# Side-chain replacements in a minibinder against PTS fructose transporter subunit IIA

## Starting design

The starting design was a helical minibinder of 64 residues, modelled against bacterial PTS fructose transporter subunit IIA.

Starting binder: SDEDDKILFEILSSKDFRELLKKKLKDFSKDEALIAYINLTVIFVDNDEIMKDIRKIIKKFLDS

Target: MENQMDTIMTLEEVAKYLKVSERTIVDWVANGKIPGGKLGNSWRFRRGDIDNWINEKLRPNLSQNVQNSYPIRSLIRPDRVFMTDFKTKDEILNFLIDKSYDIPGISSRMELSAAIFEREKLMSTGIGLSIAIPHVRLNGVSEISVFIAVNETDITDYEAIDNKPVRILILIIAGRSNHTDYIKVLAKISGLLKSDLTREQILASKSVKDTYSILTNASESL

Structure prediction before any mutation:
């Protein structure tokens, strides 16, 4: 029985282990995202600390009854849930931008639009199962905001990973300083939408009120 | 869930979680692969390099 927890890893070894650039690892340590430190001029990491960090990131803390600082009911506001009927990715994203650029911390519609479309250009946020989660982090934003659109028809140009149309869009706007909370919000929302029943109920819904009730009731049964 | 715990344990015991993902996908249905992608998107939301690789791996499986 081998225990790899005590193994000391170099920056290069962690980068290879996680298949990310060394710069990314340094940025993560500098921002307190992973445990590590300098020994002389070189970064050093404990394998067990890296594995524990991965474990925390891969295991949403749903079964441990840990205090949740972002209950889903407080994040999903009825005036930020929309029933829509757009044809294209650009149309529905522009609609959500129009509904969200005036929140505190966003300097202009152009700032939000550029951030969202640049993020989509990098890699589509169509995650399959009719869902897209466009998401951005902006320096001026202090509170996480969620805007949801349920489109009446299929949006077929989203380039979702499963090559199927998108119908449910969840725009998440966060600041640079709320990384842990941002991950928790994403985990809560994606967890709700992994349920076939919840997705089918949302897709059959005909009103904002019903959609909001489905989302909030599903979150309470977690 | 028990499935989430199993996936995490396999990742922790491997040297390259990308290779672990490829191995685990062989036993997955396409629906299970999509759920795994959703979970990994949450976990690695701030790391575009990891997510590009994960997307390539899972999309290749979905297209097969």
């Amino acid at each position: 029985m081998e225990n790899q927890m005590d193994t000391i890893m170099t920056l290069e070894e962690v980068a290879k282990y996680l298949k990310v650039s060394e710069r990314t690892i340094v940025d993560w340590v500098a921002n307190g995202k992973i445990p590590g430190g300098k020994l002389g001029n070189s970064w050093r990491f404990r394998r067990g600390d890296i594995d524990n960090w991965i474990n925390e990131k891969l295991r949403p803390n749903l079964s441990q009854n840990v205090q949740n600082s972002y209950p889903i009911r407080s994040l999903i506001r009825p005036d930020r849930v929309f029933m829509t009927d757009f044809k294209t990715k650009d149309e529905i994203l522009n609609f959500l931008i129009d509904k969200s650029y005036d929140i505190p911390g966003i300097s202009s519609r152009m700032e939000l639009s550029a951030a969202i479309f640049e993020r989509e250009k990098l890699m589509s946020t169509g995650i399959g199962l009719s869902i897209a989660i466009p998401h951005v982090r902006l320096n001026g934003v202090s509170e996480i905001s969620v805007f949801i659109a349920v489109n009446e028809t299929d949006i077929t140009d989203y380039e979702a990973i499963d090559n199927k149309p998108v119908r449910i869009l969840i725009l998440i706007i966060a600041g640079r300083s709320n990384h842990t909370d941002y991950i928790k919000v994403l985990a809560k929302i994606s967890g709700l939408l992994k349920s076939d029943l919840t997705r089918e109920q949302i897709l059959a819904s005909k009103s904002v009120k019903d959609t909001y009730s489905i989302l909030t009731n599903a979150s309470e049964s977690l | 869930s028990d499935e989430d715990d199993k996936i995490l344990f396999e990742i922790l015991s491997s040297k390259d979680f990308r290779e672990l993902l490829k191995k685990k996908l062989k036993d997955f249905s396409k629906d299970e692969a999509l759920i795994a992608y959703i979970n990994l998107t949450v976990i690695f939301v701030d790391n575009d390099e990891i997510m590009k690789d994960i997307r390539k791996i899972i999309k290749k499986f979905l297209d097969s």

All structures and binding outcomes were computed rather than measured.

Along binder helix 3, Tyr37, Ile38 and Val42 covered a largely nonpolar surface that included target Ile127, Ile161, Leu186 and Ala187. In the following loop, binder Asp46 paired with target Arg137, and helix 4 ran across target Leu122, Met123, Ile161 and Asn163. Each round compared one replacement in the binder with the parent, the best design up to that point.

## Round 1: M51G

For the binder carrying M51G, predicted association was disfavored relative to the parent. Met51 in helix 4 had rested against target Met123, whereas the variant could not be placed reliably. Glycine probably cost both nonpolar packing and helix stability.

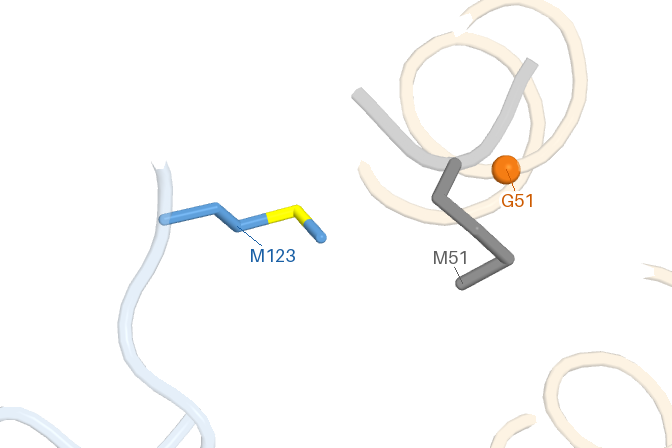
M51G laid onto the parent's pose near target Met123, with the old side chain gray, the new residue orange and the target blue. Here and below, any dashes link polar atoms that lie close in one sampled model; the description keeps to bonds found in a majority of the models.

## Round 2: S14L

Following S14L, the modelled complex was about equally stable, so the parent was kept. Although the pose shifted, neither residue at this loop position touched the target consistently, leaving leucine no evident surface to bury itself against.

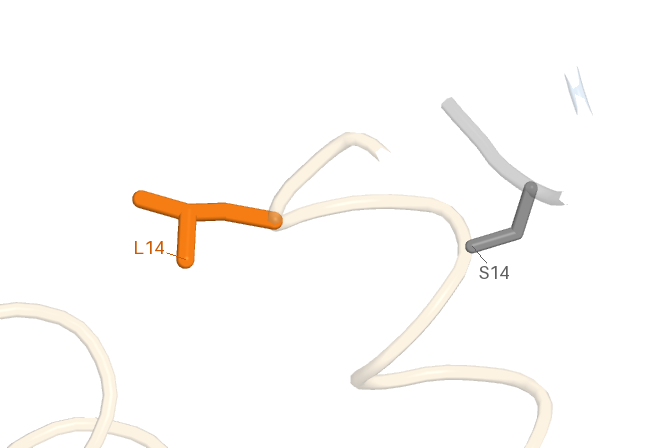
S14L, with the parent laid onto the new pose and no target residue close enough to draw.

## Round 3: K59Y

The K59Y variant was predicted to bind less strongly than the parent. Lys59 in helix 4 had lain against target Ile161 and hydrogen-bonded to target Asn163. With tyrosine the placement became uncertain, perhaps because a rigid ring could not reproduce lysine's flexible stem and polar tip.

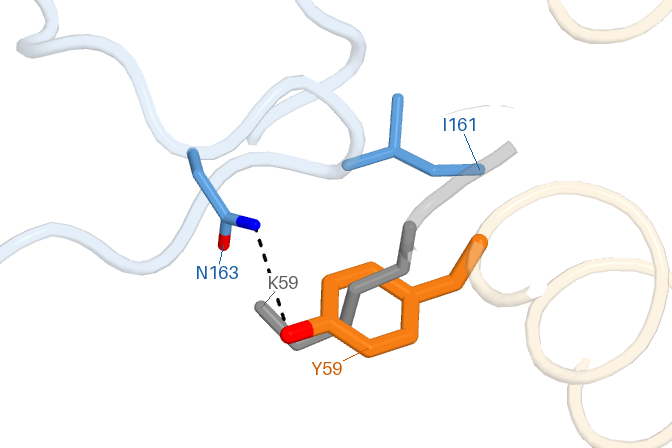
K59Y beside target Ile161 and Asn163.

## Round 4: R18K

With R18K, computed association was on par with the parent, which was retained. This helix 2 position stayed positively charged and had no persistent target contact before or after. Elsewhere, binder Asp48 gained a salt bridge to target Arg119, without evident benefit.

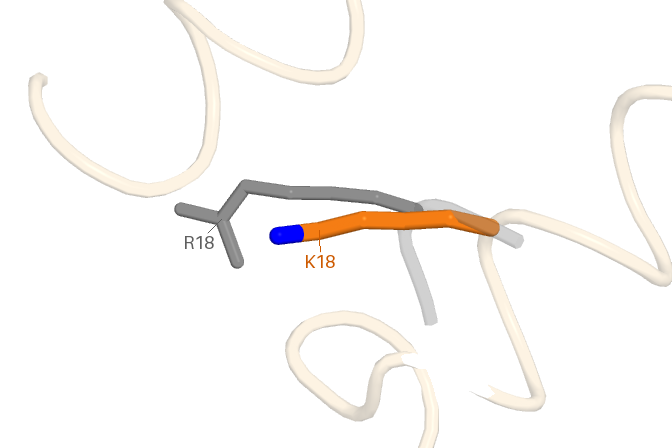
R18K, with the parent overlaid on the new pose.

## Round 5: N39Q

Following N39Q, the predicted complex was less stable. Asn39 in helix 3 had hydrogen-bonded to target Lys194, but the variant had no well-defined binding mode. Glutamine carries the same amide one methylene farther out, which suggests that reach mattered here.

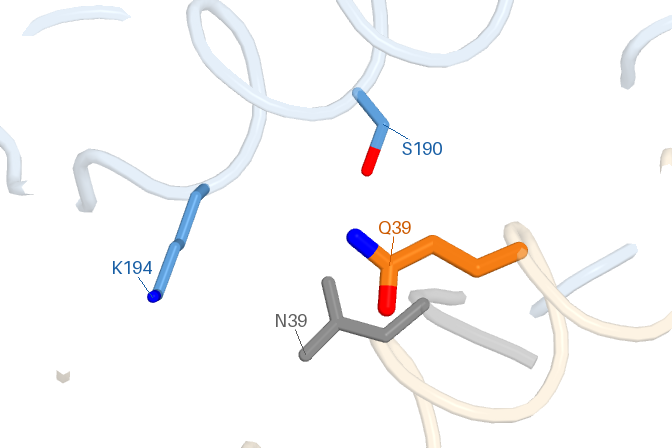
N39Q near target Ser190 and Lys194.

## Round 6: R18V

The R18V variant was expected to bind about as strongly as the parent and was set aside. The binder moved, but valine, like arginine, made no lasting target contact. The positive charge at this helix 2 site appeared dispensable.

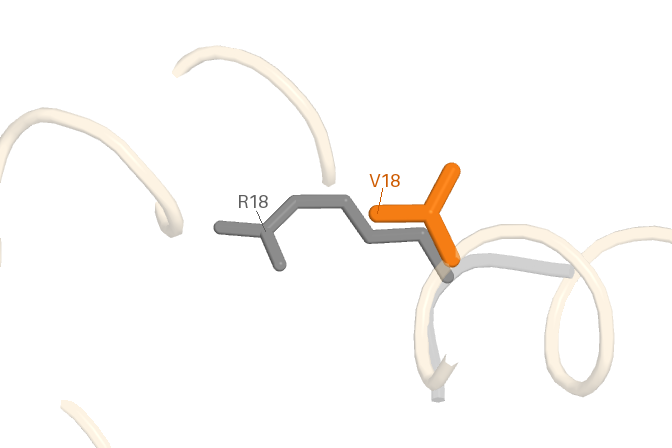
R18V, with the parent superimposed on the new pose.

## Round 7: E49I

For the E49I binder, predicted association roughly matched that of the parent, which stayed in place. The pose changed, yet neither glutamate nor isoleucine engaged the target steadily. This helix 4 position probably lay outside the binding face.

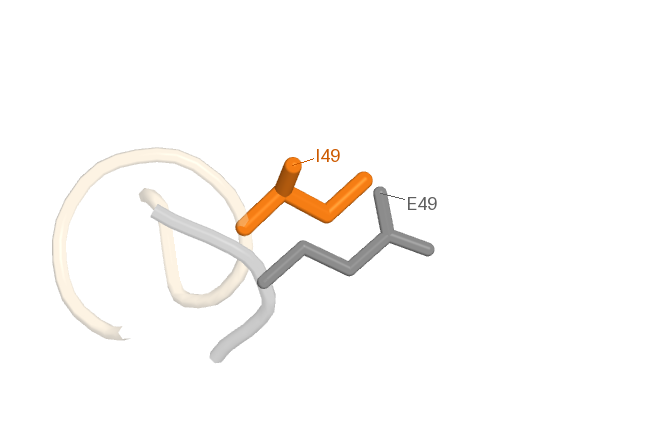
E49I, with the parent aligned to the new pose.

## Round 8: T41V

After T41V, the computed complex was about as stable as before, and the replacement was not adopted. Exchanging a hydroxyl for a methyl gave this helix 3 residue, previously without a steady partner, a contact with target Ile127. Binder Lys24 also met target Asn55, and binder Asp48 paired with target Arg119. The added contacts did not explain the unchanged outcome.

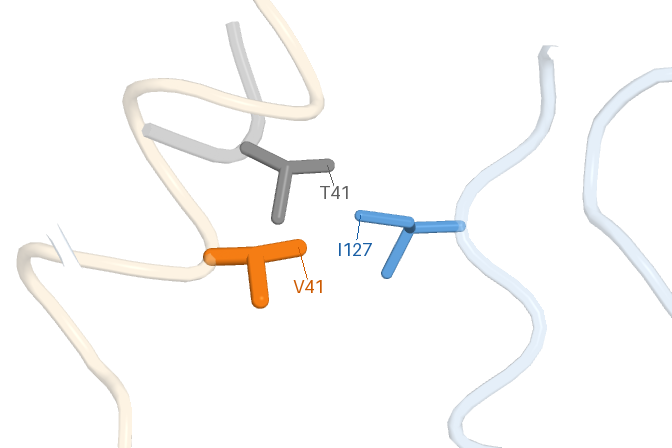
T41V next to target Ile127.

## Round 9: R18Y

In the predictions, the R18Y variant seemed to bind about as strongly as the parent, which was kept. Unlike arginine, tyrosine reached target Lys19, in a shifted pose. Together with the lysine and valine variants, this suggested that binder position 18 contributed little.

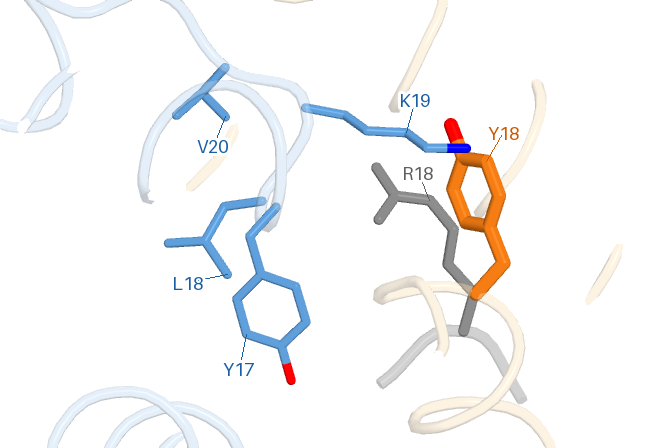
R18Y alongside target Tyr17, Leu18, Lys19 and Val20.

## Round 10: V42W

For the binder carrying V42W, modelled association was less favorable than for the parent. Val42 in helix 3 had fitted against target Leu186 and Ala187, and no reliable pose emerged with tryptophan. The indole was probably too large for this close approach between helices.

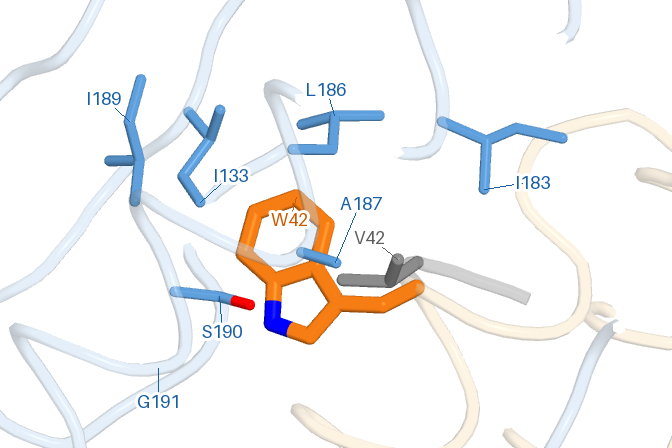
V42W laid onto the parent's pose, among target residues including Ile183, Leu186, Ala187 and Ser190.

## Round 11: I38E

Following I38E, the complex was predicted to be less stable. Ile38 in helix 3 had nestled among target Ile127, Ser190 and Lys194, whereas the variant's position was uncertain. The cost of burying a carboxylate likely outweighed any attraction to the lysine.

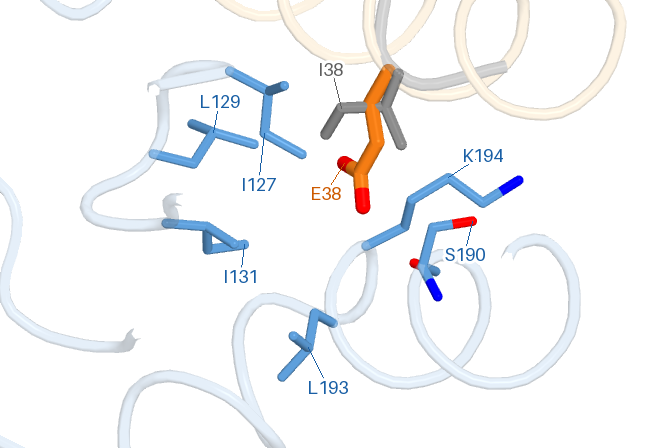
I38E laid onto the parent's pose, with target residues including Ile127, Ser190 and Lys194.

## Round 12: I43V

The I43V variant was computed to bind about as strongly as the parent and was not carried forward. Although in helix 3, neither residue held a target contact, which may explain why losing a methylene was tolerated.

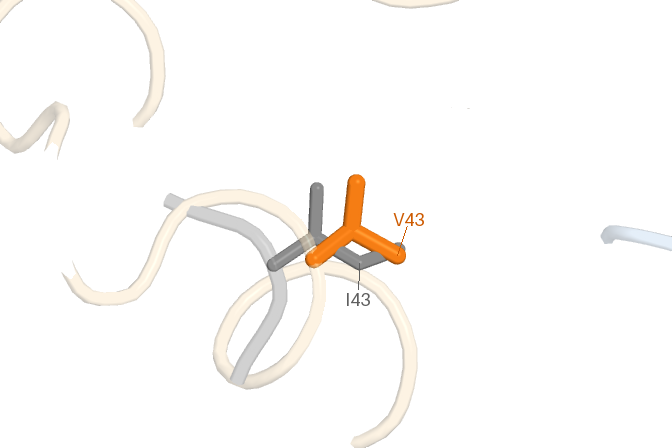
I43V, with the parent laid over the new pose.

## Round 13: L62A

With L62A, predicted association was strongly disfavored relative to the parent. Leu62, near the end of helix 4, had leaned on target Ile161, and the alanine variant lacked a dependable pose. A methyl group was presumably too short to help cover that hydrophobic side chain.

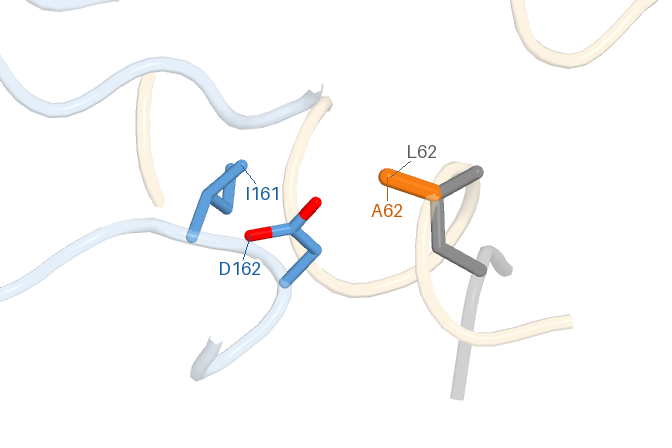
L62A beside target Ile161 and Asp162.

## Round 14: D31R

Following D31R, the modelled complex was more stable, and the variant became the parent. Asp31 in helix 3 had lacked a steady partner. Arginine formed a salt bridge with target Asp196 and a hydrogen bond to the backbone of target Lys194, which apparently outweighed repulsion from nearby target Arg199. Binder Asp48 also paired with target Arg119, although that pairing had brought no evident gain in earlier rounds.

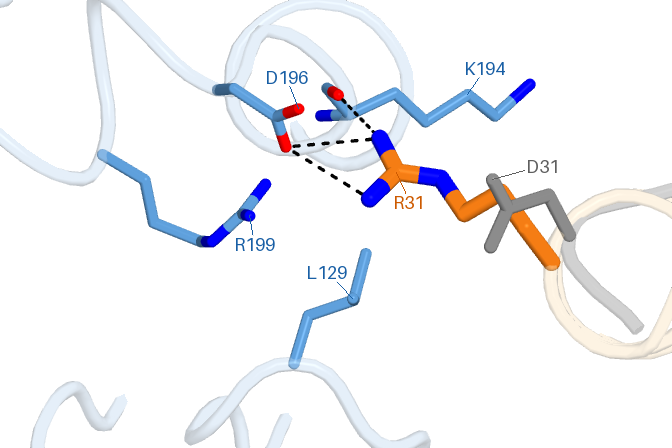
D31R, with the parent laid onto the new pose, near target Leu129, Lys194, Asp196 and Arg199.

## Round 15: I35D

The I35D variant was predicted to bind more strongly than its D31R parent and was carried forward. Aspartate touched target Pro60 and Lys194 from helix 3, as isoleucine had. Its negative charge may have suited the lysine, though no salt bridge was seen there. Farther away, binder Glu3 and Asp4 gained salt bridges to target Lys33 and Lys57, respectively, so the benefit need not have been local.

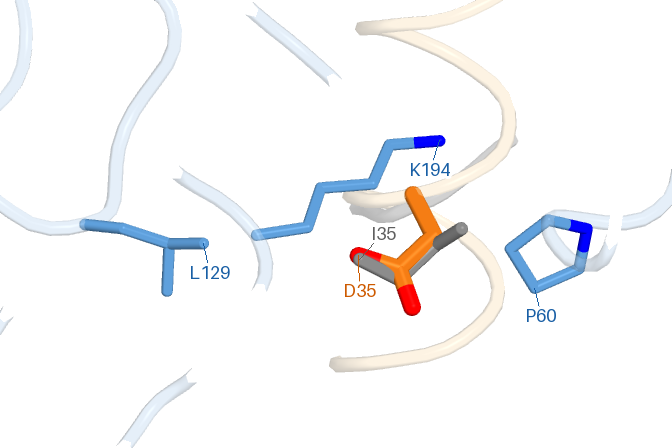
I35D near target Pro60, Leu129 and Lys194.

## Round 16: I58Q

For the binder carrying I58Q, computed association was far less favorable than for the D31R/I35D parent. Ile58 in helix 4 had pressed against target Ile161, and the variant could not be positioned with confidence. A polar amide probably disrupted the nonpolar cluster shared with binder Leu62.

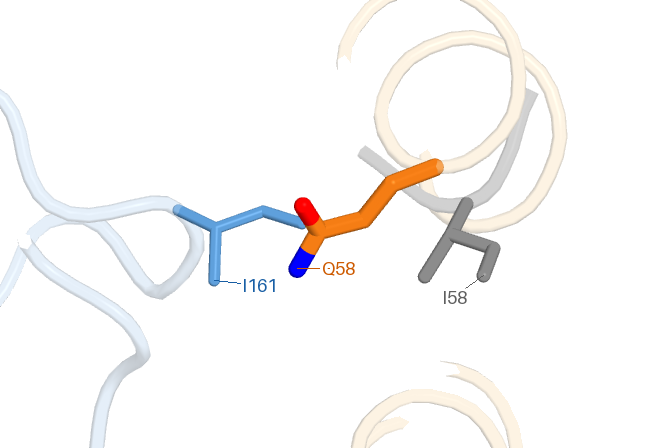
I58Q laid onto the parent's pose beside target Ile161.

## Round 17: F17G

After F17G, the predicted complex was more stable, and the replacement was added to the parent. Phe17 in helix 2 had contacted target Ile54, whereas glycine only grazed target Lys19. Binder Glu10 gained contact with target Thr24, while binder Ile7 lost contact with target Lys33. Removing the ring may have let the neighboring helix settle differently, but the contacts alone did not explain the gain.

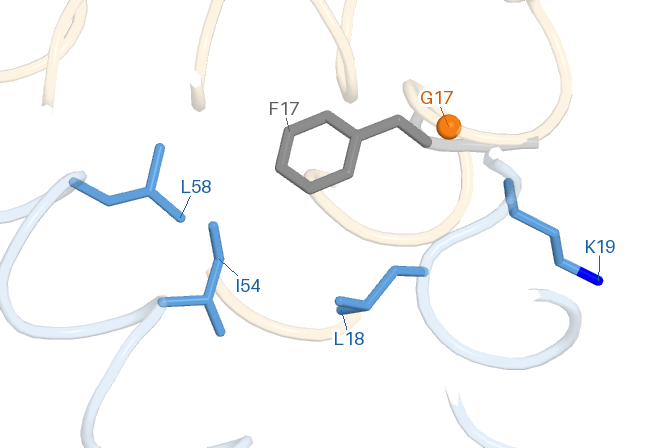
F17G among target Leu18, Lys19, Ile54 and Leu58.

## Round 18: G17W

The G17W variant was expected to bind less strongly than the parent, so glycine stayed. The light touch on target Lys19 disappeared, and tryptophan found no steady partner. In the shifted pose, binder Ile43 met target Lys57, but binder Asp4 lost its packing and salt bridge with that lysine, and binder Ile7 left target Trp28. As with phenylalanine, a bulky ring may have hindered the seating of helix 1.

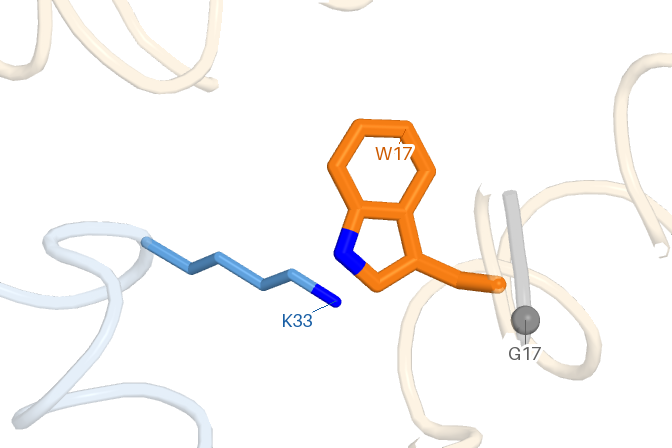
G17W, with the parent laid onto the new pose and target Lys33 drawn.

## Final design: D31R/I35D/F17G

The best design carried D31R/I35D/F17G, and its predicted binding was far better than that of the starting design.

Final binder: SDEDDKILFEILSSKDGRELLKKKLKDFSKREALDAYINLTVIFVDNDEIMKDIRKIIKKFLDS

In the confidently modelled interface, helices 3 and 4 kept most of their original partners. Binder helix 1 lay across target Trp28, Trp53 and Lys57, and helix 2 reached target Tyr17, Asp51 and Leu58.

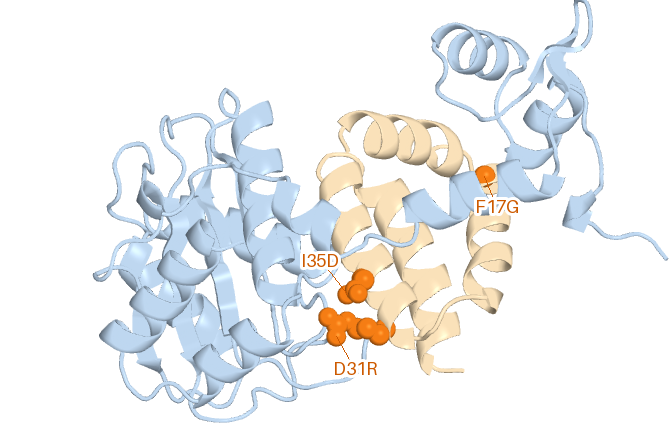
The whole final complex, with the target pale blue, the binder pale orange and the D31R/I35D/F17G positions as orange spheres.

## What the target wants from a binder

The predictions favored a closely fitted nonpolar face on binder helices 3 and 4: Ile38 against target Ile127, a compact Val42 against target Leu186 and Ala187, Met51 against target Met123, and Ile58 and Leu62 around target Ile161. The largest losses came from making binder position 58 polar or shortening position 62.

Around that face, they preferred asparagine to glutamine at binder position 39, and lysine to tyrosine at 59, beside target Asn163. They also favored arginine at 31 facing target Asp196, aspartate at 35 near target Lys194, and glycine over either aromatic residue tried at 17. The salt bridge from binder Asp46 to target Arg137 was present in both the starting and final designs, but its importance went untested.

The models further argued against a negative charge at binder position 38, a large ring at 42 and glycine at 51. The replacements tried at positions 14, 18, 41, 43 and 49 made little predicted difference, even when they added contacts.